# Mutating a minibinder against a bacterial ACT domain-containing protein

The target was a bacterial ACT domain-containing protein.

Target sequence: MNIQQLSVFLENKPGRLANVAQVLRDNFINIRALTIADTSDFGILRMIVNHPQKAFEVLKTSGFTVKANSVVAVEIDDREGIFYDIMSLCDKNSLNVEYTYSFVEQHSNKAILFLRFDDCDKAIRTLSENGYKLLTDAEVRKI

Starting binder sequence: SRLEEVVRRMVREAKAEPRPTIIEREIDVGGLTVTVRIFYNPSEPPITLDVDTEGVSPRIVDEILRIVMRS

In silico complex, binder last:
Amino acid sequence: MNIQQLSVFLENKPGRLANVAQVLRDNFINIRALTIADTSDFGILRMIVNHPQKAFEVLKTSGFTVKANSVVAVEIDDREGIFYDIMSLCDKNSLNVEYTYSFVEQHSNKAILFLRFDDCDKAIRTLSENGYKLLTDAEVRKI
Amino acid sequence: SRLEEVVRRMVREAKAEPRPTIIEREIDVGGLTVTVRIFYNPSEPPITLDVDTEGVSPRIVDEILRIVMRS
Repeated sequence: MNIQQLSVFLENKPGRLANVAQVLRDNFINIRALTIADTSDFGILRMIVNHPQKAFEVLKTSGFTVKANSVVAVEIDDREGIFYDIMSLCDKNSLNVEYTYSFVEQHSNKAILFLRFDDCDKAIRTLSENGYKLLTDAEVRKI
Repeated sequence: SRLEEVVRRMVREAKAEPRPTIIEREIDVGGLTVTVRIFYNPSEPPITLDVDTEGVSPRIVDEILRIVMRS
């Protein structure tokens, strides 16, 4: 149930995001989901890709500082309050959610909510026991 | 609503781009500034939505998520 996310540290100079995209494209790696976490001079690019180990290797070889992180992926429906319900469950169980982002499938009424926890094992148990569908790494990476 | 109008426009703008693109906007919701980011890759039709949740009610995040899902 742990999903591999890559974190790439981007120094403040022009074209760095385009360079990451170029390296991935040249190595036939598709970006499934991407966000940038930053309020400083440096950015952190957070990515879910279809070939995480290859992406890690080629980005490292290309001179980027890259790290792998575990996140949890929850399948959610287009239901009023679904995000609120998940956050409330986490709060009630003292689970610290460091950040979230969503991968939204527009041809269905479903989305994938990615969550970063300080205690992923506890989070996986809590969410599963409360009836949420957690995706595997393979399901997130489907080609 | 103002929130729905801005978020729907962000989705349309992202989808109009021929290359992978990130659109970021700060939206005023009842005196609160909410930062919304959308990433769209034309090769991968689903959209990435990221809302800066610091100081933002989960109900606002839920509303934005649903707007994107319905766009």

All structures and outcomes described here were computed predictions, not experimental measurements.

## 1. L65A and V68F

In silico, the binder mutations L65A and V68F sharply lowered affinity. In the binder's second helix, Leu65 had grazed target Ile76, Phe83, Ser102 and Val104, while Val68 had rested on target Val104. The variant could not be placed reliably. A cavity at 65 or crowding at 68 may have been responsible, and the starting design remained the current lead.

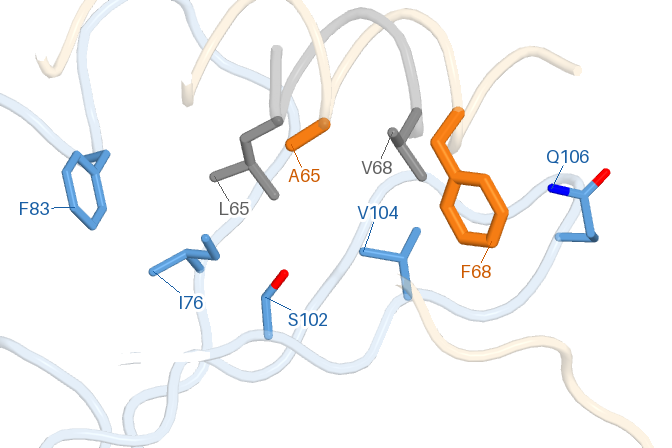
V68F and L65A, with old side chains in gray, new ones in orange, and target residues including Phe83 and Val104 in blue. In every panel, a dashed line is a polar contact in that particular model; the discussion ignores those that don't recur across predictions.

## 2. K15S and L49H

K15S with L49H was predicted to weaken affinity greatly, and neither was kept. Binder Lys15, in the first helix, had hydrogen-bonded to target Gln106, and Leu49, in the third strand, had paired backbones with target Ser102. No dependable complex emerged. Serine may have been too short to reach, or histidine too polar for the strand junction.

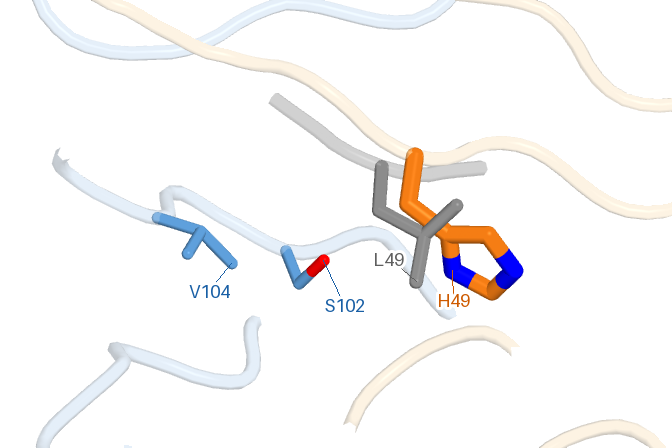
L49H beside target Ser102 and Val104.

## 3. P45D and P46V

P45D and P46V made for a tighter predicted binder than the current lead. At the start of the binder's third strand, Pro45 had made no lasting contact, whereas Asp45 lay against target Gln106 and formed a backbone hydrogen bond with it. Binder Val46 retained proline's contacts with target Phe103 and Glu105.

Proline lacks an amide hydrogen and restricts the backbone, so replacing the pair plausibly extended strand pairing. Although some packing on target Asn30, Ile31 and Leu34 was lost, both mutations were carried forward.

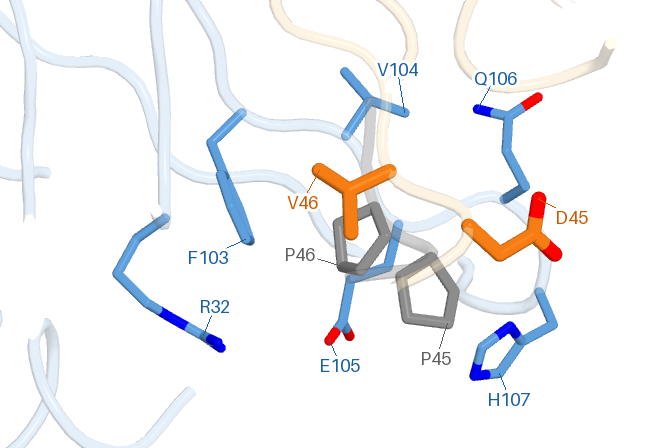
P45D and P46V along target Phe103, Glu105 and Gln106.

## 4. I22S and P58R

The computed effect of I22S with P58R was unfavorable for binding, and both were dropped. In the binder's first strand, Ser22 lost isoleucine's contact with target Ile36. In its second helix, Arg58 still met target Phe83, Tyr84 and Met87, adding a hydrogen bond to the Met87 backbone and a salt bridge to target Asp91. These gains may not have repaid the lost nonpolar packing and binder Arg37's lost bond to the Ile36 backbone.

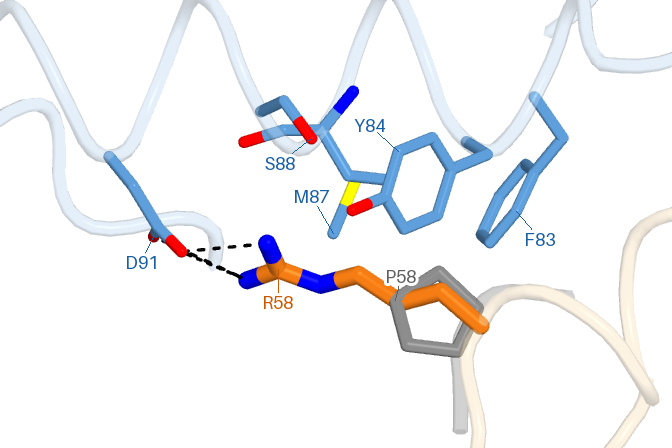
P58R near target Phe83, Tyr84, Met87 and Asp91.

## 5. D45N, I47Q and M69Y

Modelled affinity fell steeply with D45N, I47Q and M69Y, leaving the current lead unchanged. Binder Asn45 lost the backbone bond to target Gln106, although Gln47 stayed paired with target Val104. In the second helix, Tyr69 gave up methionine's contact with Val104 and hydrogen-bonded to the backbone of target Ile76 and Asp77. A frayed strand end or a poorly fitting ring could each have explained the decline.

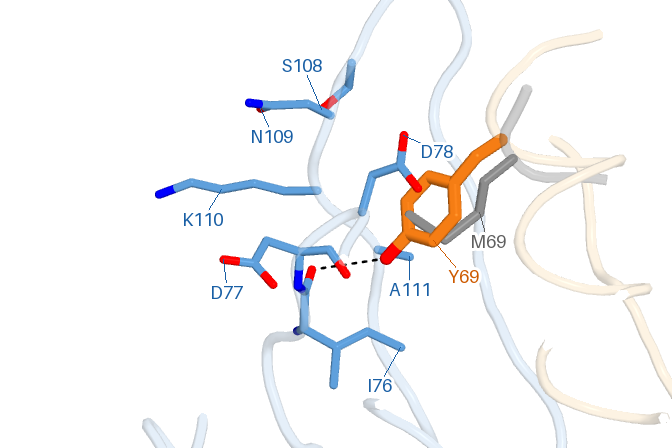
M69Y among target Ile76, Asp77, Asp78 and Ala111.

## 6. K15L, E44D and D50P

Together, K15L, E44D and D50P severely weakened predicted affinity and were discarded. Binder Leu15 lost lysine's hydrogen bond to target Gln106. Loop residue Asp44 kept the salt bridge to target Arg32 but lost the bond to target Asn30. In the third strand, Pro50 only brushed target Thr35 and Tyr101, where aspartate had packed and bonded to the threonine. New contacts through binder Arg37 and Val51 apparently did not compensate.

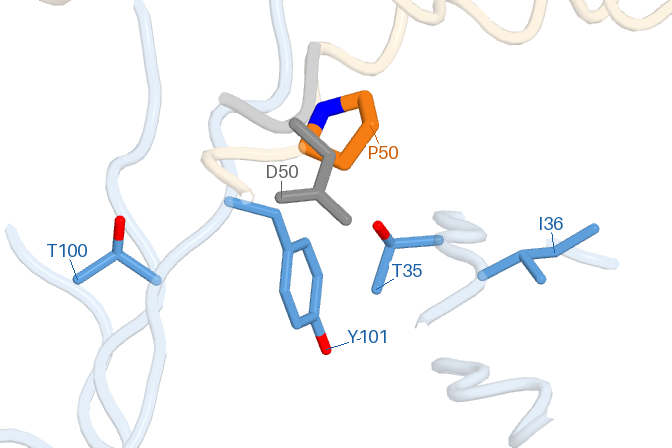
D50P facing target Thr35, Thr100 and Tyr101.

## 7. V46I, V61L and V68H

V46I, V61L and V68H were expected to give a far looser binder than the current lead, which was retained. The binder's Val46 had contacted target Phe103 and Glu105, its Val61 target Phe83, and its Val68 target Val104. Each replacement was larger, which suggested crowding, but the modelled complex was too uncertain to locate the problem.

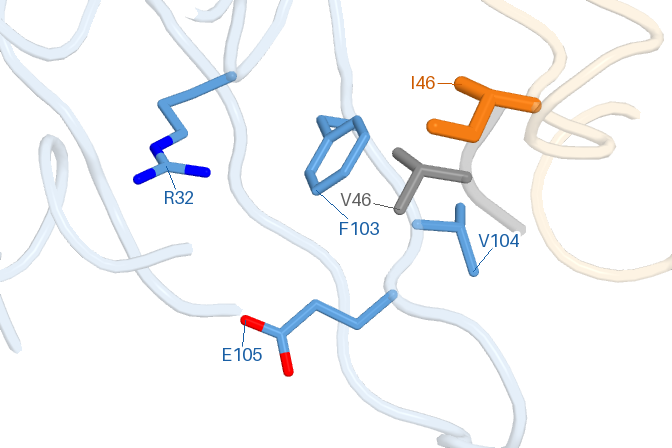
V46I beside target Phe103 and Glu105.

## 8. Y40F, D45E and V46H

For Y40F, D45E and V46H, the predicted effect on binding was unfavorable, and none was adopted. In the binder's second strand, Phe40 lost tyrosine's faint contact with target Gln106. Binder Glu45 kept its backbone bond to that glutamine but no longer lay against it. Binder His46 retained valine's partners and also reached target Ile143. Looser packing around Gln106 was one possible cause.

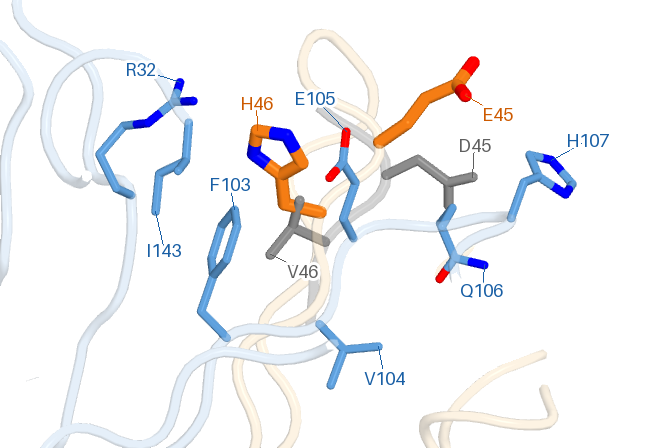
V46H and D45E near target Phe103, Gln106 and Ile143.

## 9. K15V, D45Q and D62N

In silico, K15V, D45Q and D62N lowered affinity greatly, so the current lead stood. Binder Val15 lost the hydrogen bond to target Gln106, while Gln45 preserved aspartate's contacts there.

In the binder's second helix, Asp62 had hydrogen-bonded to the backbone of target Gly81, Ile82 and Phe83, at the start of a target helix. Such sites expose amide groups and generally suit a negative charge. Neutral Asn62 lost the Gly81 bond, and binder Arg66 lost its salt bridge to target Asp78. Any of these losses may have contributed.

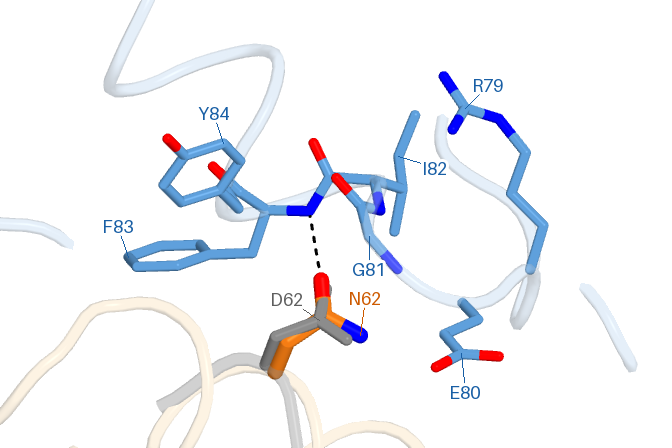
D62N against target Gly81, Ile82 and Phe83.

## 10. F39D, D62N and L65A

F39D, D62N and L65A were computed to weaken affinity drastically and were set aside. No trustworthy arrangement of the two proteins was found. In the binder's second strand, Phe39 had covered target Leu34, a nonpolar partner ill suited to aspartate. D62N and L65A had each appeared in an earlier poor variant, but never alone, so the damage could not be apportioned.

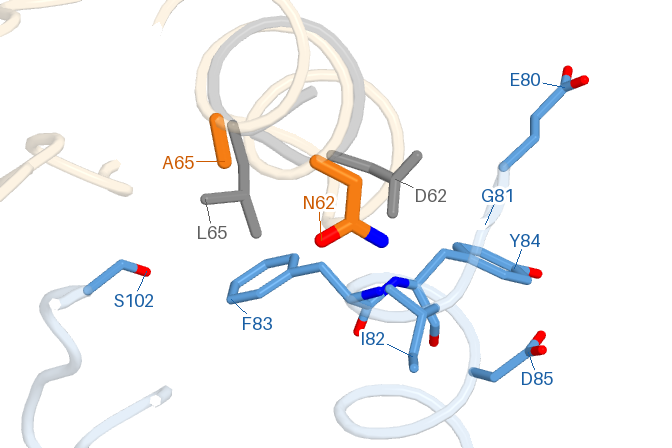
D62N and L65A near target Gly81, Phe83 and Ser102, with the variant laid onto the earlier design's pose.

## 11. T48V, D50N and T53M

Relative to the current lead, T48V, D50N and T53M yielded a tighter predicted binder. Binder Val48 traded threonine's bond to the backbone of target Leu34 for packing against target Ala33 and Tyr101. Binder Asn50 bonded to the backbone of target Thr100 in place of target Thr35.

In the following binder loop, Thr53 had scarcely reached Thr100, whereas Met53 spread across target Met87, Val97, Tyr99 and Thr100. Burying more nonpolar surface probably helped, though no mutation was tested alone. All three entered the current lead.

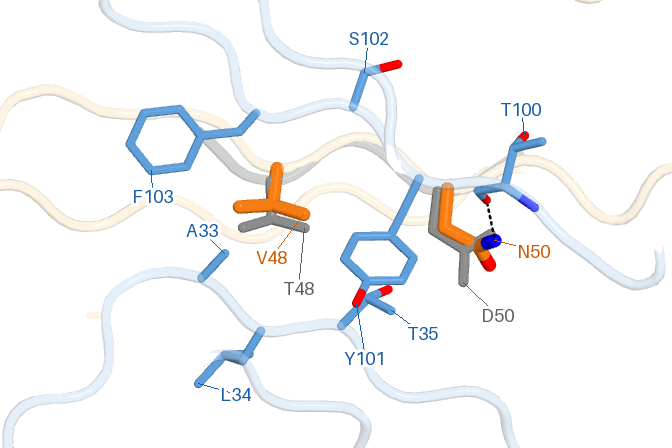
T48V and D50N near target Ala33, Thr35, Thr100 and Tyr101.

## 12. V48E, L65A and M69Y

The modelled effect of V48E, L65A and M69Y was strongly unfavorable for binding, and the variant was abandoned. Its placement was unresolved. Binder Glu48 would have brought a charge to the spot where valine met target Ala33 and Tyr101. Every variant containing L65A had lacked a reliable complex, hinting that binder Leu65 mattered more than its light contacts implied, perhaps by supporting the fold.

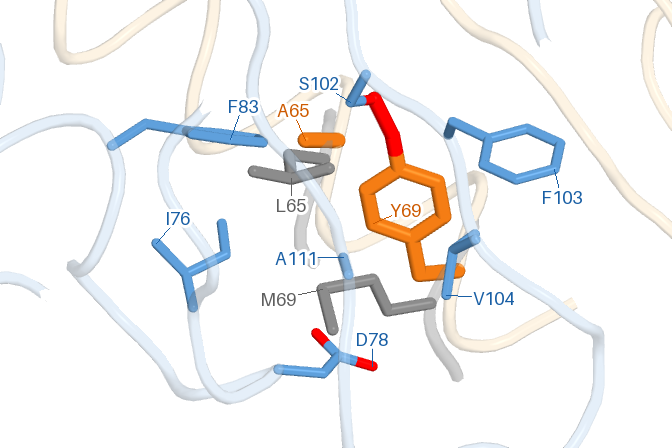
M69Y and L65A near target Ile76, Phe83, Val104 and Ala111.

## 13. V46T, V48T and M53I

Computed affinity dropped sharply with V46T, V48T and M53I, and none was retained. The variant gave no convincing binding geometry. The threonines would have added hydroxyls near target Phe103 and Tyr101, and branched isoleucine might have lacked methionine's reach toward target Met87 and Val97. Earlier leads had accommodated Thr48, so that reversion seemed an unlikely sole cause.

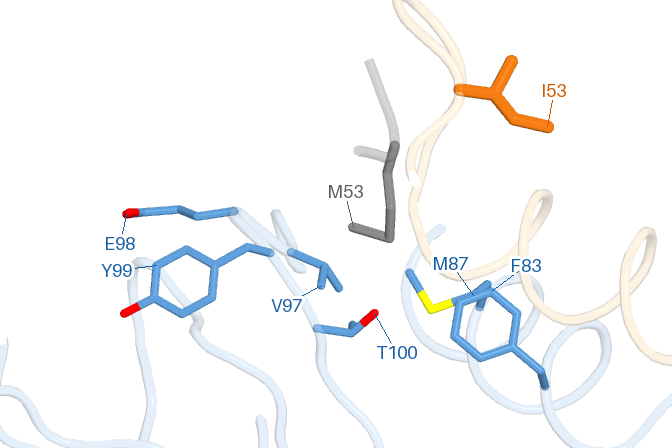
M53I near target Met87, Val97 and Tyr99, with the variant laid onto the earlier design's pose.

## 14. V48I, L49Q and D62S

V48I, L49Q and D62S greatly weakened predicted affinity, and the current lead was kept. Binder Ile48 touched target Phe103 instead of Tyr101, and Gln49 added hydrogen bonding to target Ser102. Binder Ser62 held the backbone of target Phe83 but released Gly81 and Ile82, while binder Arg66 again lost its salt bridge. Poorer capping of the target helix, or the cost of burying glutamine, may have outweighed the added bonding.

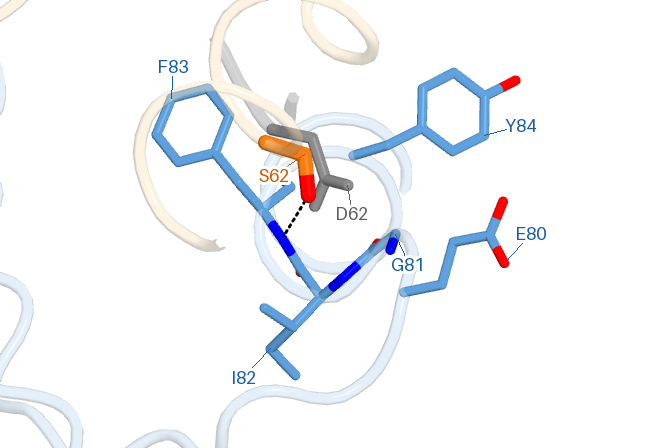
D62S beside target Gly81, Ile82 and Phe83.

## 15. I47K, R59F and R66G

I47K, R59F and R66G were predicted to make a looser binder than the current lead and were not carried forward. Binder Lys47 stayed paired with target Val104 and gained a hydrogen bond to target Gln106. In the second helix, Phe59 met target Tyr84 as arginine had. Gly66, however, lost the salt bridge to target Asp78 and the packing on target Arg79 and Glu80. Since glycine also tends to destabilize helices, it was a plausible but unproven cause.

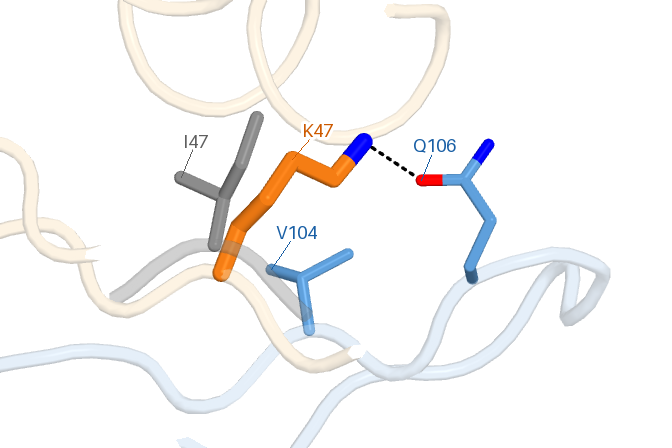
I47K alongside target Val104 and Gln106.

## 16. R19E, F39W and S43K

The predicted effect of R19E, F39W and S43K was roughly neutral for binding, so the current lead stayed. In the binder's loops, position 19 made no lasting target contact before or after, and Lys43 merely skimmed target Asn30. Binder Trp39 extended phenylalanine's contact with target Leu34 to Ile31 and Ala33, but the broader footprint brought no evident benefit.

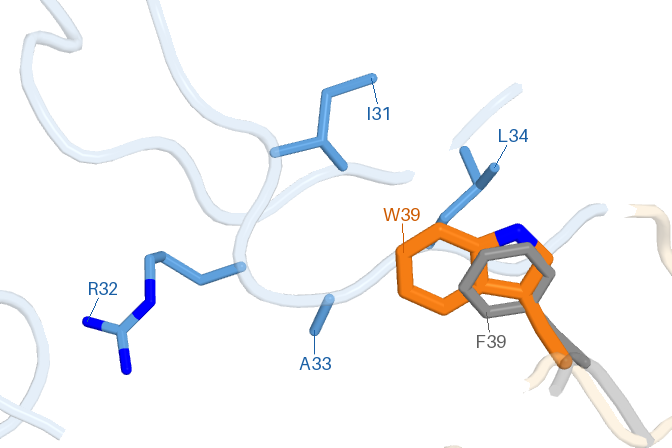
F39W over target Ile31, Ala33 and Leu34.

## 17. F39W and V61I

In silico, F39W with V61I left affinity about the same, and neither was taken up. Binder Trp39 lay on target Ala33 and Leu34, while Ile61 preserved valine's contact with target Phe83. This second neutral result with tryptophan suggested that position 39 had room for a larger ring without needing one.

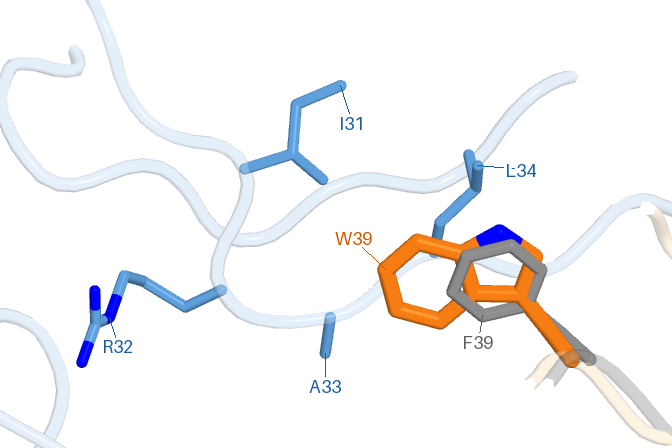
F39W next to target Ala33 and Leu34.

## 18. I22M, L49V and V61F

I22M, L49V and V61F were expected to weaken affinity severely and did not displace the current lead. Binder Met22 still touched target Ile36, Val49 still paired with target Ser102, and Phe61 reached target Leu113 as well as Phe83. These contacts did not explain the decline. Binder Met53 did lose its hold on target Met87 and Val97, possibly because the altered bulk shifted nearby packing.

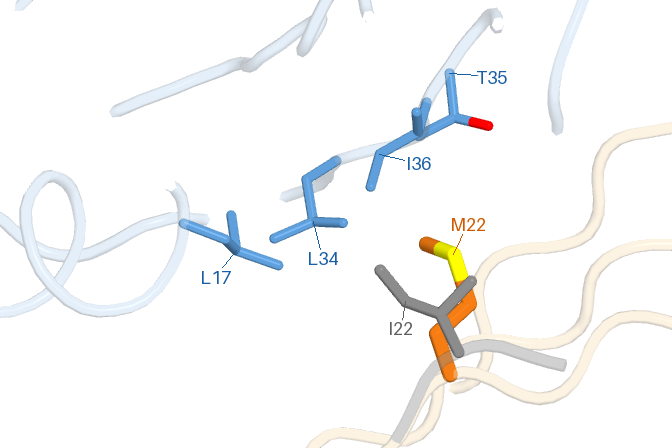
I22M near target Leu34 and Ile36.

## The final design and what the predictions favored

The best design was variant 11, which carried P45D, P46V, T48V, D50N and T53M. It was predicted to bind far better than the starting design, with a confidently modelled interface.

Final binder sequence: SRLEEVVRRMVREAKAEPRPTIIEREIDVGGLTVTVRIFYNPSEDVIVLNVDMEGVSPRIVDEILRIVMRS

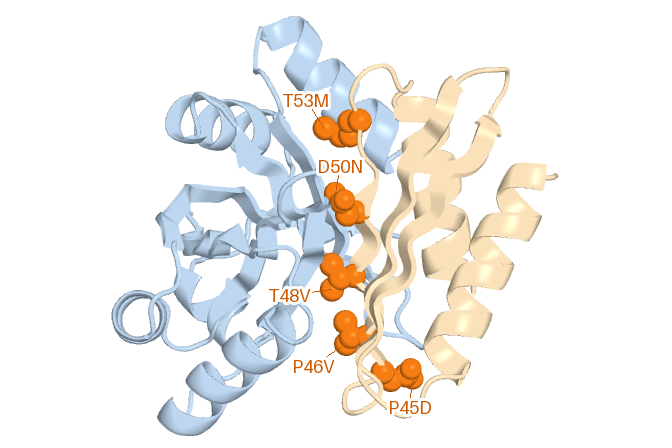
The final complex, with the target in pale blue, the binder in pale orange, and side chains that differ from the start as orange spheres.

The predictions favored a proline-free binder strand whose positions 45, 47 and 49 paired with the backbone of target Gln106, Val104 and Ser102. Its best version placed nonpolar Val46, Ile47, Val48 and Leu49 between Asp45 and Asn50. Beyond it, the long, flexible Met53 reached target Met87, Val97 and Tyr99.

On the binder's second helix, they favored Asp62 at the start of the target helix, Arg66 opposite target Asp78, valine or isoleucine at 61 against target Phe83, and aliphatic Leu65, Val68 and Met69 around target Val104. Elsewhere, the best design kept Lys15 bonded to target Gln106, Ile22 on target Ile36, and an aromatic residue at 39 over target Leu34.

Variants fared worse when they removed the charge at 62 or 66, shortened Leu65, put rings at 61, 68 or 69, or made positions 46, 47 or 49 polar, even where new hydrogen bonds appeared. Because mutations always came in groups, each of these single-position preferences remained an inference.